Fitting an antibody Fv to a HigA family antidote protein

A surface that mixes greasy helical side chains with carboxylates and loop backbone poses a chemical problem: a binder has to cover the hydrocarbon without stranding polar groups away from water. That was the problem here, on a HigA family addiction module antidote protein from Gammaproteobacteria. Every structure and every effect on binding was computed from modelled complexes, and none was measured.

Target sequence: MMIHEPLHPGVILKDVLIDGTGLSISEAADRLGITRTTLSRLLNQHAGISPEMALRLSRFLNTSIDMWINLQSQYDIWNVKQNATNINIIPLERNVV

Starting Fv: VH: EVQLEQSGAELMKPGASVKISCKATGYTINFRKIEWIKQRPGHSLEWIGEINLKKGTSYYNEKVKGKVTFTADASSNTAYMQLSSLTSEDSAVYYCARQDFFDDYWGQGTTLTVSS VL: DIELTQSPATLSVTPGDSVSLSCRASQSVPQYLHWYQQKSHESPRLLIKYLNILDSGIPSRFSGSGSGTDFTLSINSVETEDFGVYFCQQKYKHPYTFGGGTKLDIK

The predicted pose of the binder on its target:
């Protein structure tokens, strides 16, 4: 059984949008219709991909919106599970033997 | 369909120079970096470096600095790698590749044989 | 340069066996570790990217795992099409070095 941190979407995006193309952050941001600061936070893993950002990325890179949303969701689910010890919920239908 | 088609096998003498081509079809190379990889018979893969066509810049493995030069021609959609001052250590298969999170495209390889 | 050491150099197995191939880095390369398959007279093919993400079209019997400096490629129930050489590569720091390879042979 292998447990590992899923890839933050910003890592994938930096690879596809910046490192692979040679676009500067400023150029990529301009083409996406967002500020450089907004894009930089995403690329540096300080922000997640919103549905609006997923739409912009899908149109720019010819990918699906679902692909970006799923990448973000996988990371968010993992992240929540790392902090789940403070979330104590009793199931509606408790299975007791 | 994306393809990288490399030039044919080369038989060269020591001290000569050779230029290997990598022609892309199915996409335009202007906004995509191209990587070059060397594989000597019985050896592992060796990353030679990359050319970033948008920026017009190249990064070379220090081990090949001064021996290898990358160029590209956007009008023919072709990247090139030139090797100079050939020695028997340059005998290998050379690959060009385009890779990112979504893409894994390799040329078919170009065999270079350097013999006296 | 970051050195990648693969072991074993050769692994002989019968189809149906499960195997693990090791790649160890001389310094940390977090999730920037990729695995390739190369069959005789062919270009390498990406199998696993960023530690544990299967490339499109790669069978689920392949998986990647590990951390920082110790990485493993696992093949559950090896098939005859899986024989060949497997390379790890780090793309954390230039130059993007490869391991020495592990040859997977039929017993």
């Amino acid at each position: 059984m292998m447990i590992h941190e899923p890839l933050h979407p910003g890592v994938i995006l930096k690879d596809v949008l910046i490192d692979g193309t040679g676009l500067s952050i400023s150029e990529a941001a301009d083409r996406l219709g967002i500020t450089r600061t907004t894009l930089s936070r995403l690329l540096n893993q300080h922000a997640g991909i919103s549905p609006e950002m997923a739409l912009r990325l899908s149109r720019f890179l010819n990918t699906s919106i679902d692909m970006w949303i799923n990448l973000q969701s996988q990371y968010d689910i993992w992240n929540v599970k790392q902090n789940a010890t403070n979330i104590n919920i009793i199931p509606l239908e408790r299975n007791v033997v | 369909e994306v393809q990288l088609e490399q030039s044919g096998a080369e038989l060269m003498k020591p001290g000569a120079s050779v230029k290997i081509s990598c022609k892309a079809t199915g996409y335009t190379i202007n906004f995509r970096k191209i990587e070059w990889i060397k594989q000597r018979p019985g050896h592992s893969l060796e990353w030679i470096g990359e050319i970033n066509l948008k920026k017009g810049t190249s990064y070379y493995n220090e081990k090949v600095k001064g021996k290898v030069t990358f160029t590209a021609d956007a009008s023919s959609n072709t990247a090139y790698m030139q090797l100079s001052s050939l020695t028997s250590e340059d005998s290998a298969v050379y690959y060009c590749a385009r890779q990112d999170f979504f893409d894994d495209y390799w040329g078919q390889g170009t065999t270079l044989t350097v013999s006296s | 340069d970051i050195e990648l050491t693969q072991s074993p150099a050769t692994l002989s197995v019968t189809p149906g066996d499960s195997v693990s191939l090791s790649c160890r880095a001389s310094q940390s390369v977090p999730q920037y570790l990729h695995w390739y398959q190369q069959k005789s007279h062919e270009s390498p093919r990406l199998l696993i990217k960023y530690l544990n993400i299967l490339d499109s079209g790669i069978p689920s019997r392949f998986s990647g795992s590990g951390s920082g400096t110790d990485f493993t490629l696992s093949i559950n129930s090896v098939e005859t099409e899986d024989f060949g050489v497997y390379f790890c590569q780090q793309k954390y720091k230039h130059p993007y070095t490869f391991g020495g390879g592990t040859k997977l042979d039929i017993k």

Binder residues carry H: for the heavy chain or L: for the light, and target residues have no prefix. Numbering runs sequentially along each chain, without an antibody scheme. The starting Fv set its CDR-H3 and light chain against L7, V11, I12, D15 and V16, with CDR-H3 also reaching M67, while CDR-H1 and CDR-H2 met the region from G20 to E27. Each round mutated the best design so far, the working design, and was compared with it.

1. The model said H:F101W weakened the interface. In CDR-H3, the phenylalanine had rested on I12 while hydrogen bonding to D15 through its backbone. Tryptophan kept both and added L7 and V16, so the contacts did not explain the loss. The starting Fv remained the working design.

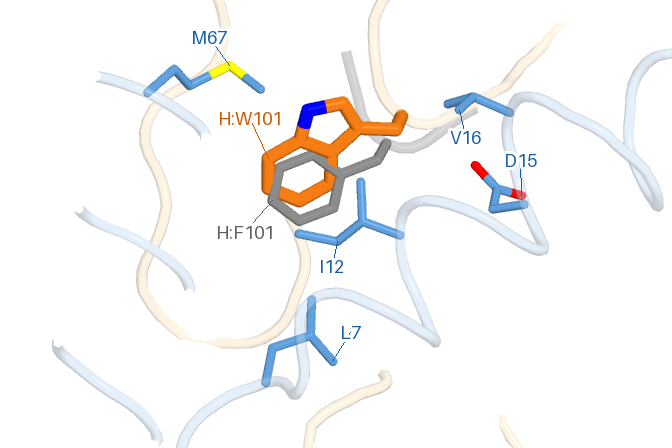
H:F101W near L7, I12, D15, V16 and M67, with the old side chain gray, the new one orange and target residues blue. Throughout, dashed lines are the polar contacts of just the one model drawn; the text counts only contacts that most of the models share.

2. The H:N52Y variant was predicted to bind more tightly than the working design. The short CDR-H2 asparagine had only grazed the target. Tyrosine lay across D19, G20, T21 and G22 and hydrogen bonded to the D19 backbone, while H:K55 gained a salt bridge to E27. Glycines leave the main chain exposed, which probably suited a flat ring. This became the working design.

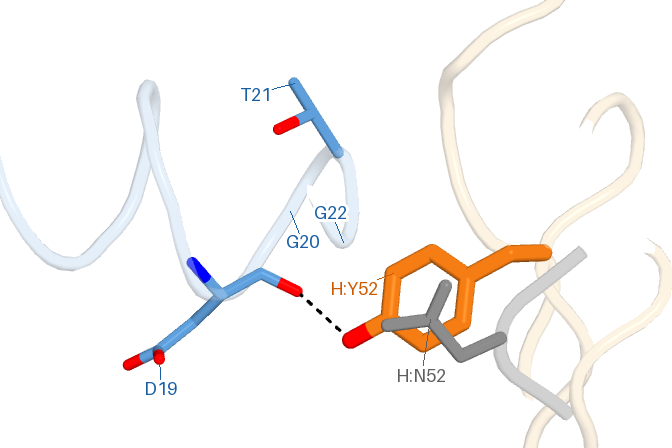
H:N52Y beside D19, G20, T21 and G22.

3. For H:Y52R with L:I53V, computed affinity went sharply down. Arginine merely brushed D19, giving up the ring's packing and hydrogen bond despite its complementary charge, and the H:K55 salt bridge disappeared. In CDR-L2, valine lost the hold that the longer isoleucine had on L7. Either loss could have mattered, and neither mutation was kept.

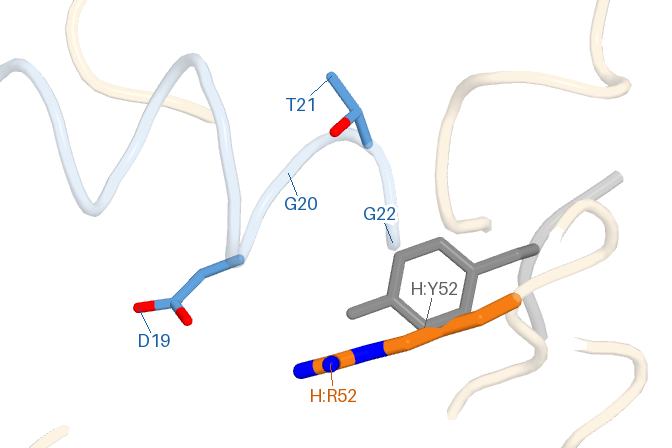
H:Y52R beside D19, G20, T21 and G22.

4. Introduced together, L:Y32F and L:Y50M badly compromised predicted affinity. L:Y32 in CDR-L1 had covered V11, and L:Y50 in CDR-L2 had packed against L7 and V11 and hydrogen bonded to D15. The variant could not be placed reliably, leaving no new contacts to read. Methionine offers no hydroxyl for D15, a plausible but unisolated cause. Both tyrosines stayed.

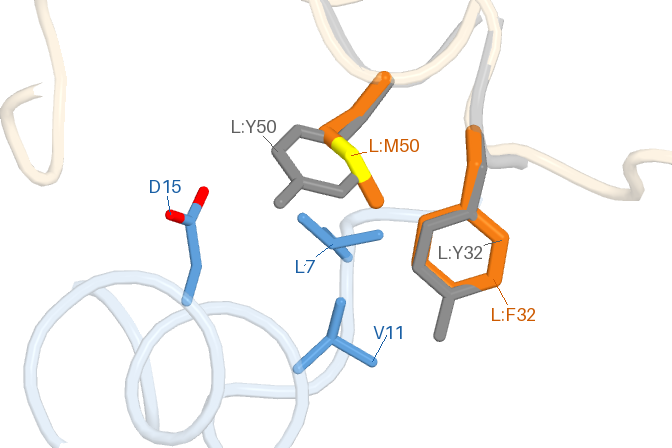
L:Y50M and L:Y32F near L7, V11 and D15, with the variant laid onto the earlier pose.

5. By the model's reckoning, H:K33Q with H:F101V made a far weaker binder. The CDR-H1 lysine had packed on G20 and shared a backbone hydrogen bond with it, whereas glutamine hardly reached it. Valine traded L7, I12 and D15 for V16 and M67, and the Fv shifted. Losing two anchors at once probably let it slide, and the pair was dropped.

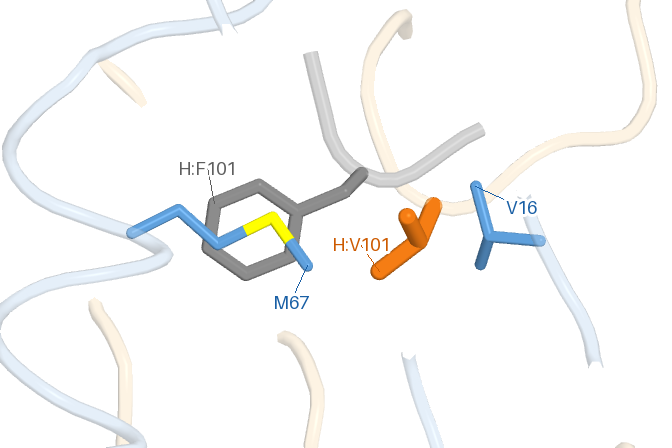
H:F101V near V16 and M67, with the old binder laid onto the new pose.

6. Modelled binding strength for H:R32S with L:Y50F seemed lower than for the working design. Position 32 in CDR-H1 was peripheral before and after. Phenylalanine, lacking the hydroxyl, lost the D15 hydrogen bond and moved from L7 and V11 to I12. The pose shifted, breaking the H:K33 bond to G20. The hydroxyl was the likelier culprit, and both mutations were discarded.

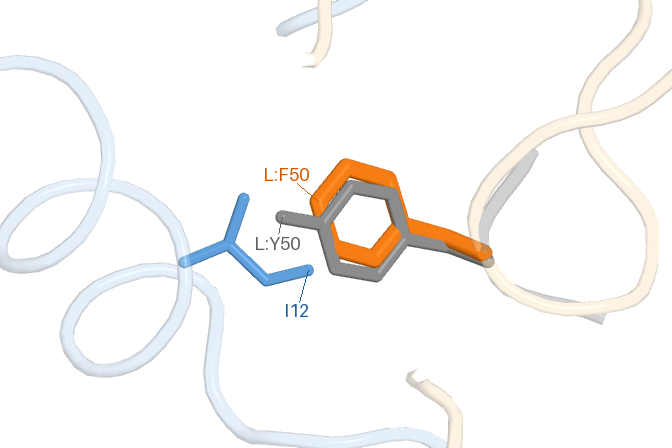
L:Y50F near I12, with the old binder laid onto the new pose.

7. The model said H:D100R with L:N52G greatly weakened the interface. The CDR-H3 aspartate had sat against V16, and the CDR-L2 asparagine had skimmed H4 and E5. No trustworthy complex emerged. Arginine may have crowded the helix, or glycine may have loosened its loop, but the two could not be separated. Neither was kept.

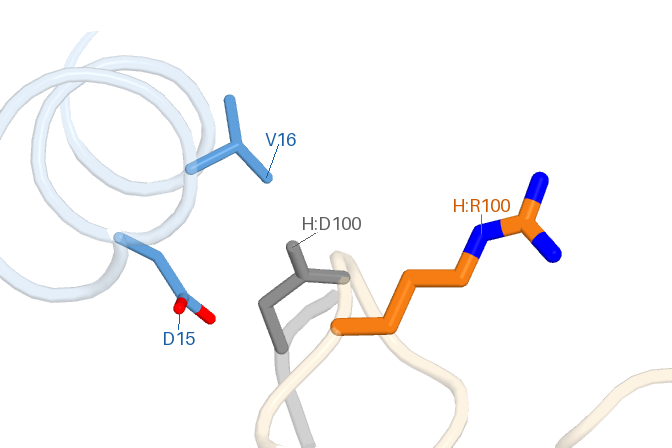
H:D100R near D15 and V16, with the variant laid onto the earlier pose.

8. The variant carrying H:F101N and L:Q31I was predicted to bind much less tightly. Both original residues had touched L7, the glutamine from CDR-L1, and the phenylalanine had also engaged I12 and D15. The new pose was too uncertain to interpret, although a small polar amide would be a poor partner for that hydrocarbon. The working design stood.

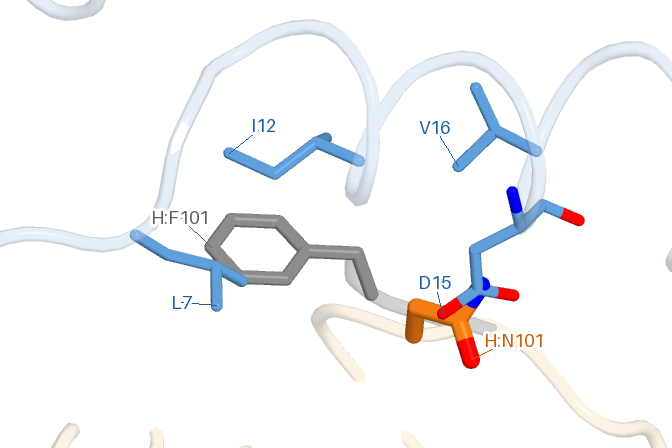
H:F101N near L7, I12, D15 and V16, with the variant laid onto the earlier pose.

9. For H:Y52F with H:K55S, computed affinity stayed about flat. Phenylalanine still covered D19 through G22, without the hydrogen bond. Serine lost the lysine's contacts with G22 and its salt bridge to E27. This suggested that the ring did most of the work at position 52 and that the salt bridge was dispensable. With no gain, the pair was not adopted.

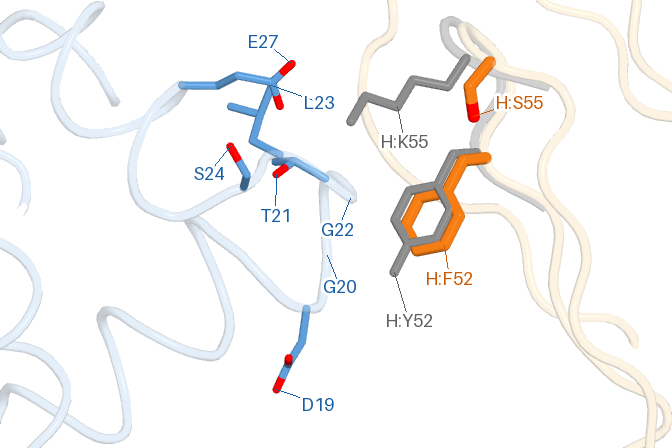
H:Y52F and H:K55S near D19 through S24 and E27.

10. Introduced alone, L:Y32K roughly conserved predicted affinity. It exchanged packing on V11 for a salt bridge to D19, but also brought its positive charge close to K14. The gains and costs may have cancelled, and the tyrosine was retained.

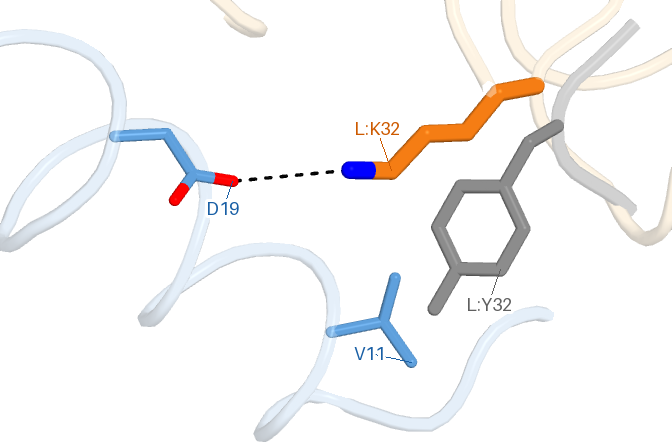
L:Y32K near V11 and D19.

11. By the model's reckoning, H:R32F with H:F102L was a much weaker binder. In CDR-H3, leucine kept V16 and M67, gave up W68 and picked up L61 and T63, while the new ring at position 32 scarcely met G20. The Fv shifted, and H:K33 lost both its packing and its hydrogen bond there. That displacement may have been the cost, and the variant was set aside.

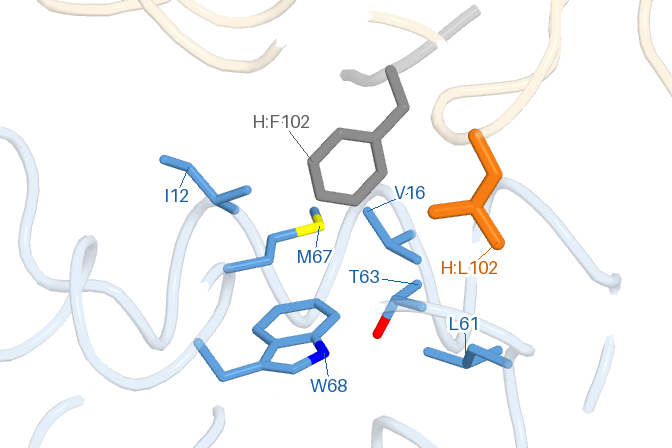
H:F102L among I12, V16, L61, T63, M67 and W68.

12. Modelled binding strength for H:K54N with H:F102L seemed higher than for the working design. The CDR-H2 lysine had made no lasting contact, whereas asparagine hydrogen bonded to the T21 backbone. Leucine again met V16, L61, T63 and M67, this time with the H:K33 anchor intact. Its branched shape appeared to fit there, though the credit belonged to the pair. Both entered the working design.

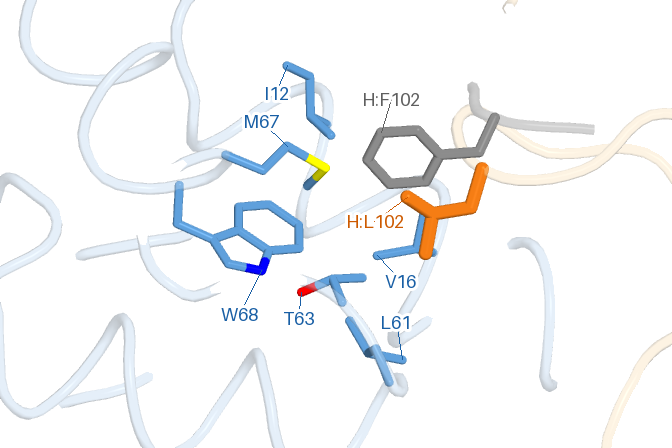
H:F102L among I12, V16, L61, T63, M67 and W68.

13. The model said H:F101I severely weakened the interface. Like valine earlier, isoleucine settled on V16 and M67, losing the phenylalanine's packing on I12 and L71 and its backbone bond to D15. Hydrophobicity alone seemed insufficient, and with tryptophan also faring worse, the position apparently needed phenylalanine's size and shape. It stayed.

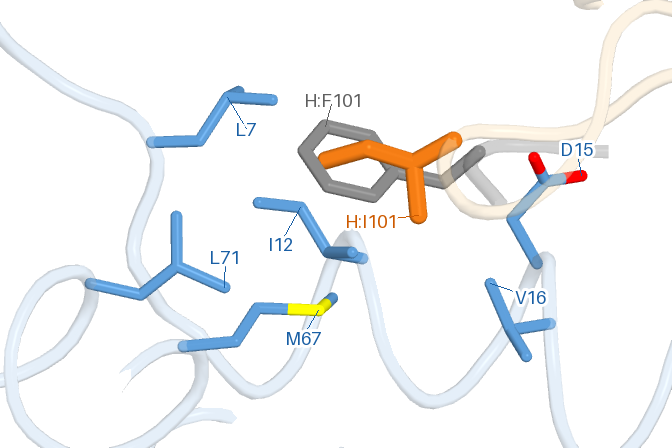
H:F101I near L7, I12, D15, V16, M67 and L71.

14. The variant with H:R32F and H:D100S was predicted to bind more tightly. Position 32 remained marginal, and serine only brushed D15 and V16 where aspartate had packed on V16, so no new contact explained the gain. Removing a carboxylate near D15 may have eased repulsion or the cost of shedding water. Both were carried forward, so the working design now held H:R32F and H:F102L, the pair that had fared badly in round 11. Their effect evidently depended on the surrounding residues.

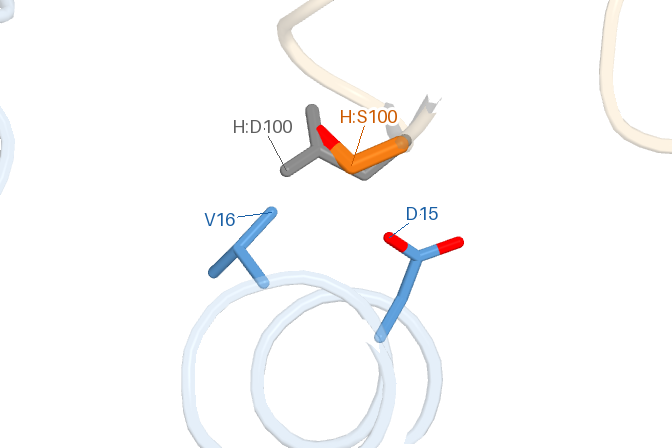
H:D100S near D15 and V16.

15. For H:L102Y with L:Y50I, computed affinity fell steeply. Tyrosine at 102 kept only M67, losing V16, L61 and T63. Isoleucine at 50 kept only L7, losing V11 and the D15 hydrogen bond. New contacts from H:F32 to V16 and G20 did not compensate. Both sites had been stripped of partners, so neither could take sole blame, and the pair was dropped.

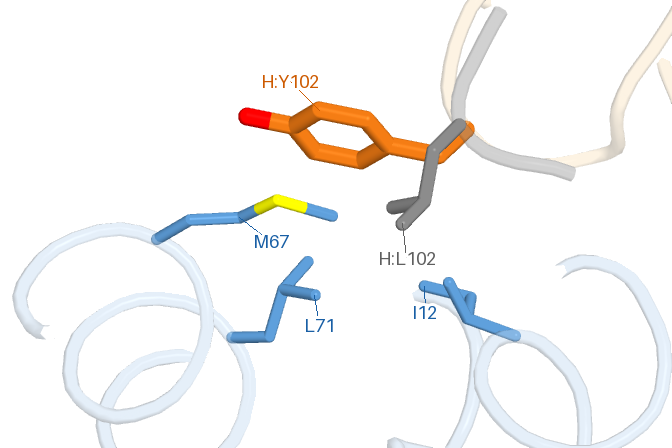
H:L102Y near I12, M67 and L71, with the old binder laid onto the new pose.

16. Introduced into CDR-L3, L:H94R left predicted affinity essentially conserved. Neither histidine nor arginine made sustained contact with the target, which probably explained the indifference. The histidine stayed.

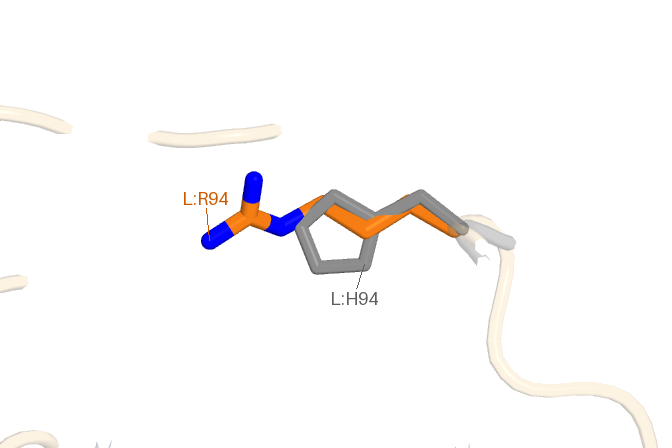
L:H94R, with no target residue close enough to draw.

The best design came from round 14 and carried H:R32F, H:N52Y, H:K54N, H:D100S and H:F102L. Its interface was modelled with confidence, and it was predicted to bind far better than the starting Fv.

Final Fv: VH: EVQLEQSGAELMKPGASVKISCKATGYTINFFKIEWIKQRPGHSLEWIGEIYLNKGTSYYNEKVKGKVTFTADASSNTAYMQLSSLTSEDSAVYYCARQSFLDDYWGQGTTLTVSS VL: DIELTQSPATLSVTPGDSVSLSCRASQSVPQYLHWYQQKSHESPRLLIKYLNILDSGIPSRFSGSGSGTDFTLSINSVETEDFGVYFCQQKYKHPYTFGGGTKLDIK

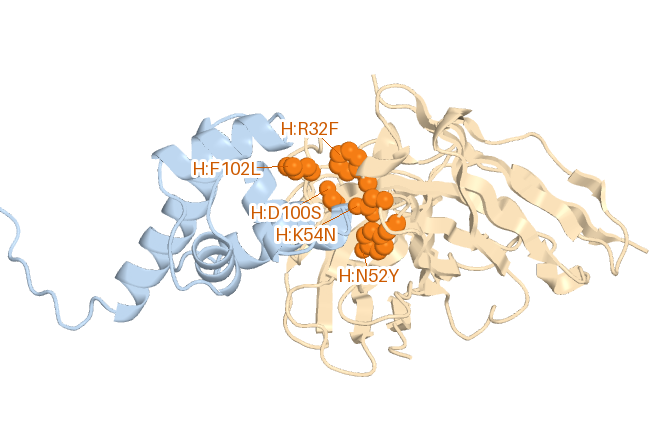
The whole final complex, with the target pale blue, the binder pale orange and side chains that differ from the start as orange spheres.

Against this target, the predictions favored shape fit and hydrogen bonding over added charge. The hydrophobic face was best served by phenylalanine at H:101 against I12, its backbone bonded to D15, and by tyrosine at L:50 covering L7 and V11 while also bonding to D15. Leucine at H:102 suited V16, L61, T63 and M67 in the right context. The stretch from D19 to G22 favored an aromatic ring at H:52, the only improvement isolated by a single mutation, supported by the H:K33 backbone bond to G20 and by asparagine at H:54 bonding to T21. A small neutral residue at H:100 belonged to the best combination, while L:32, H:55 and L:94 tolerated the substitutions tried.

The predictions argued against larger, smaller or aliphatic replacements for H:F101, and against changes that dislodged H:K33 from G20. Every variant that replaced L:Y50 also fared worse, though always alongside another mutation. A new salt bridge or a longer list of contacts was no guarantee of better predicted binding.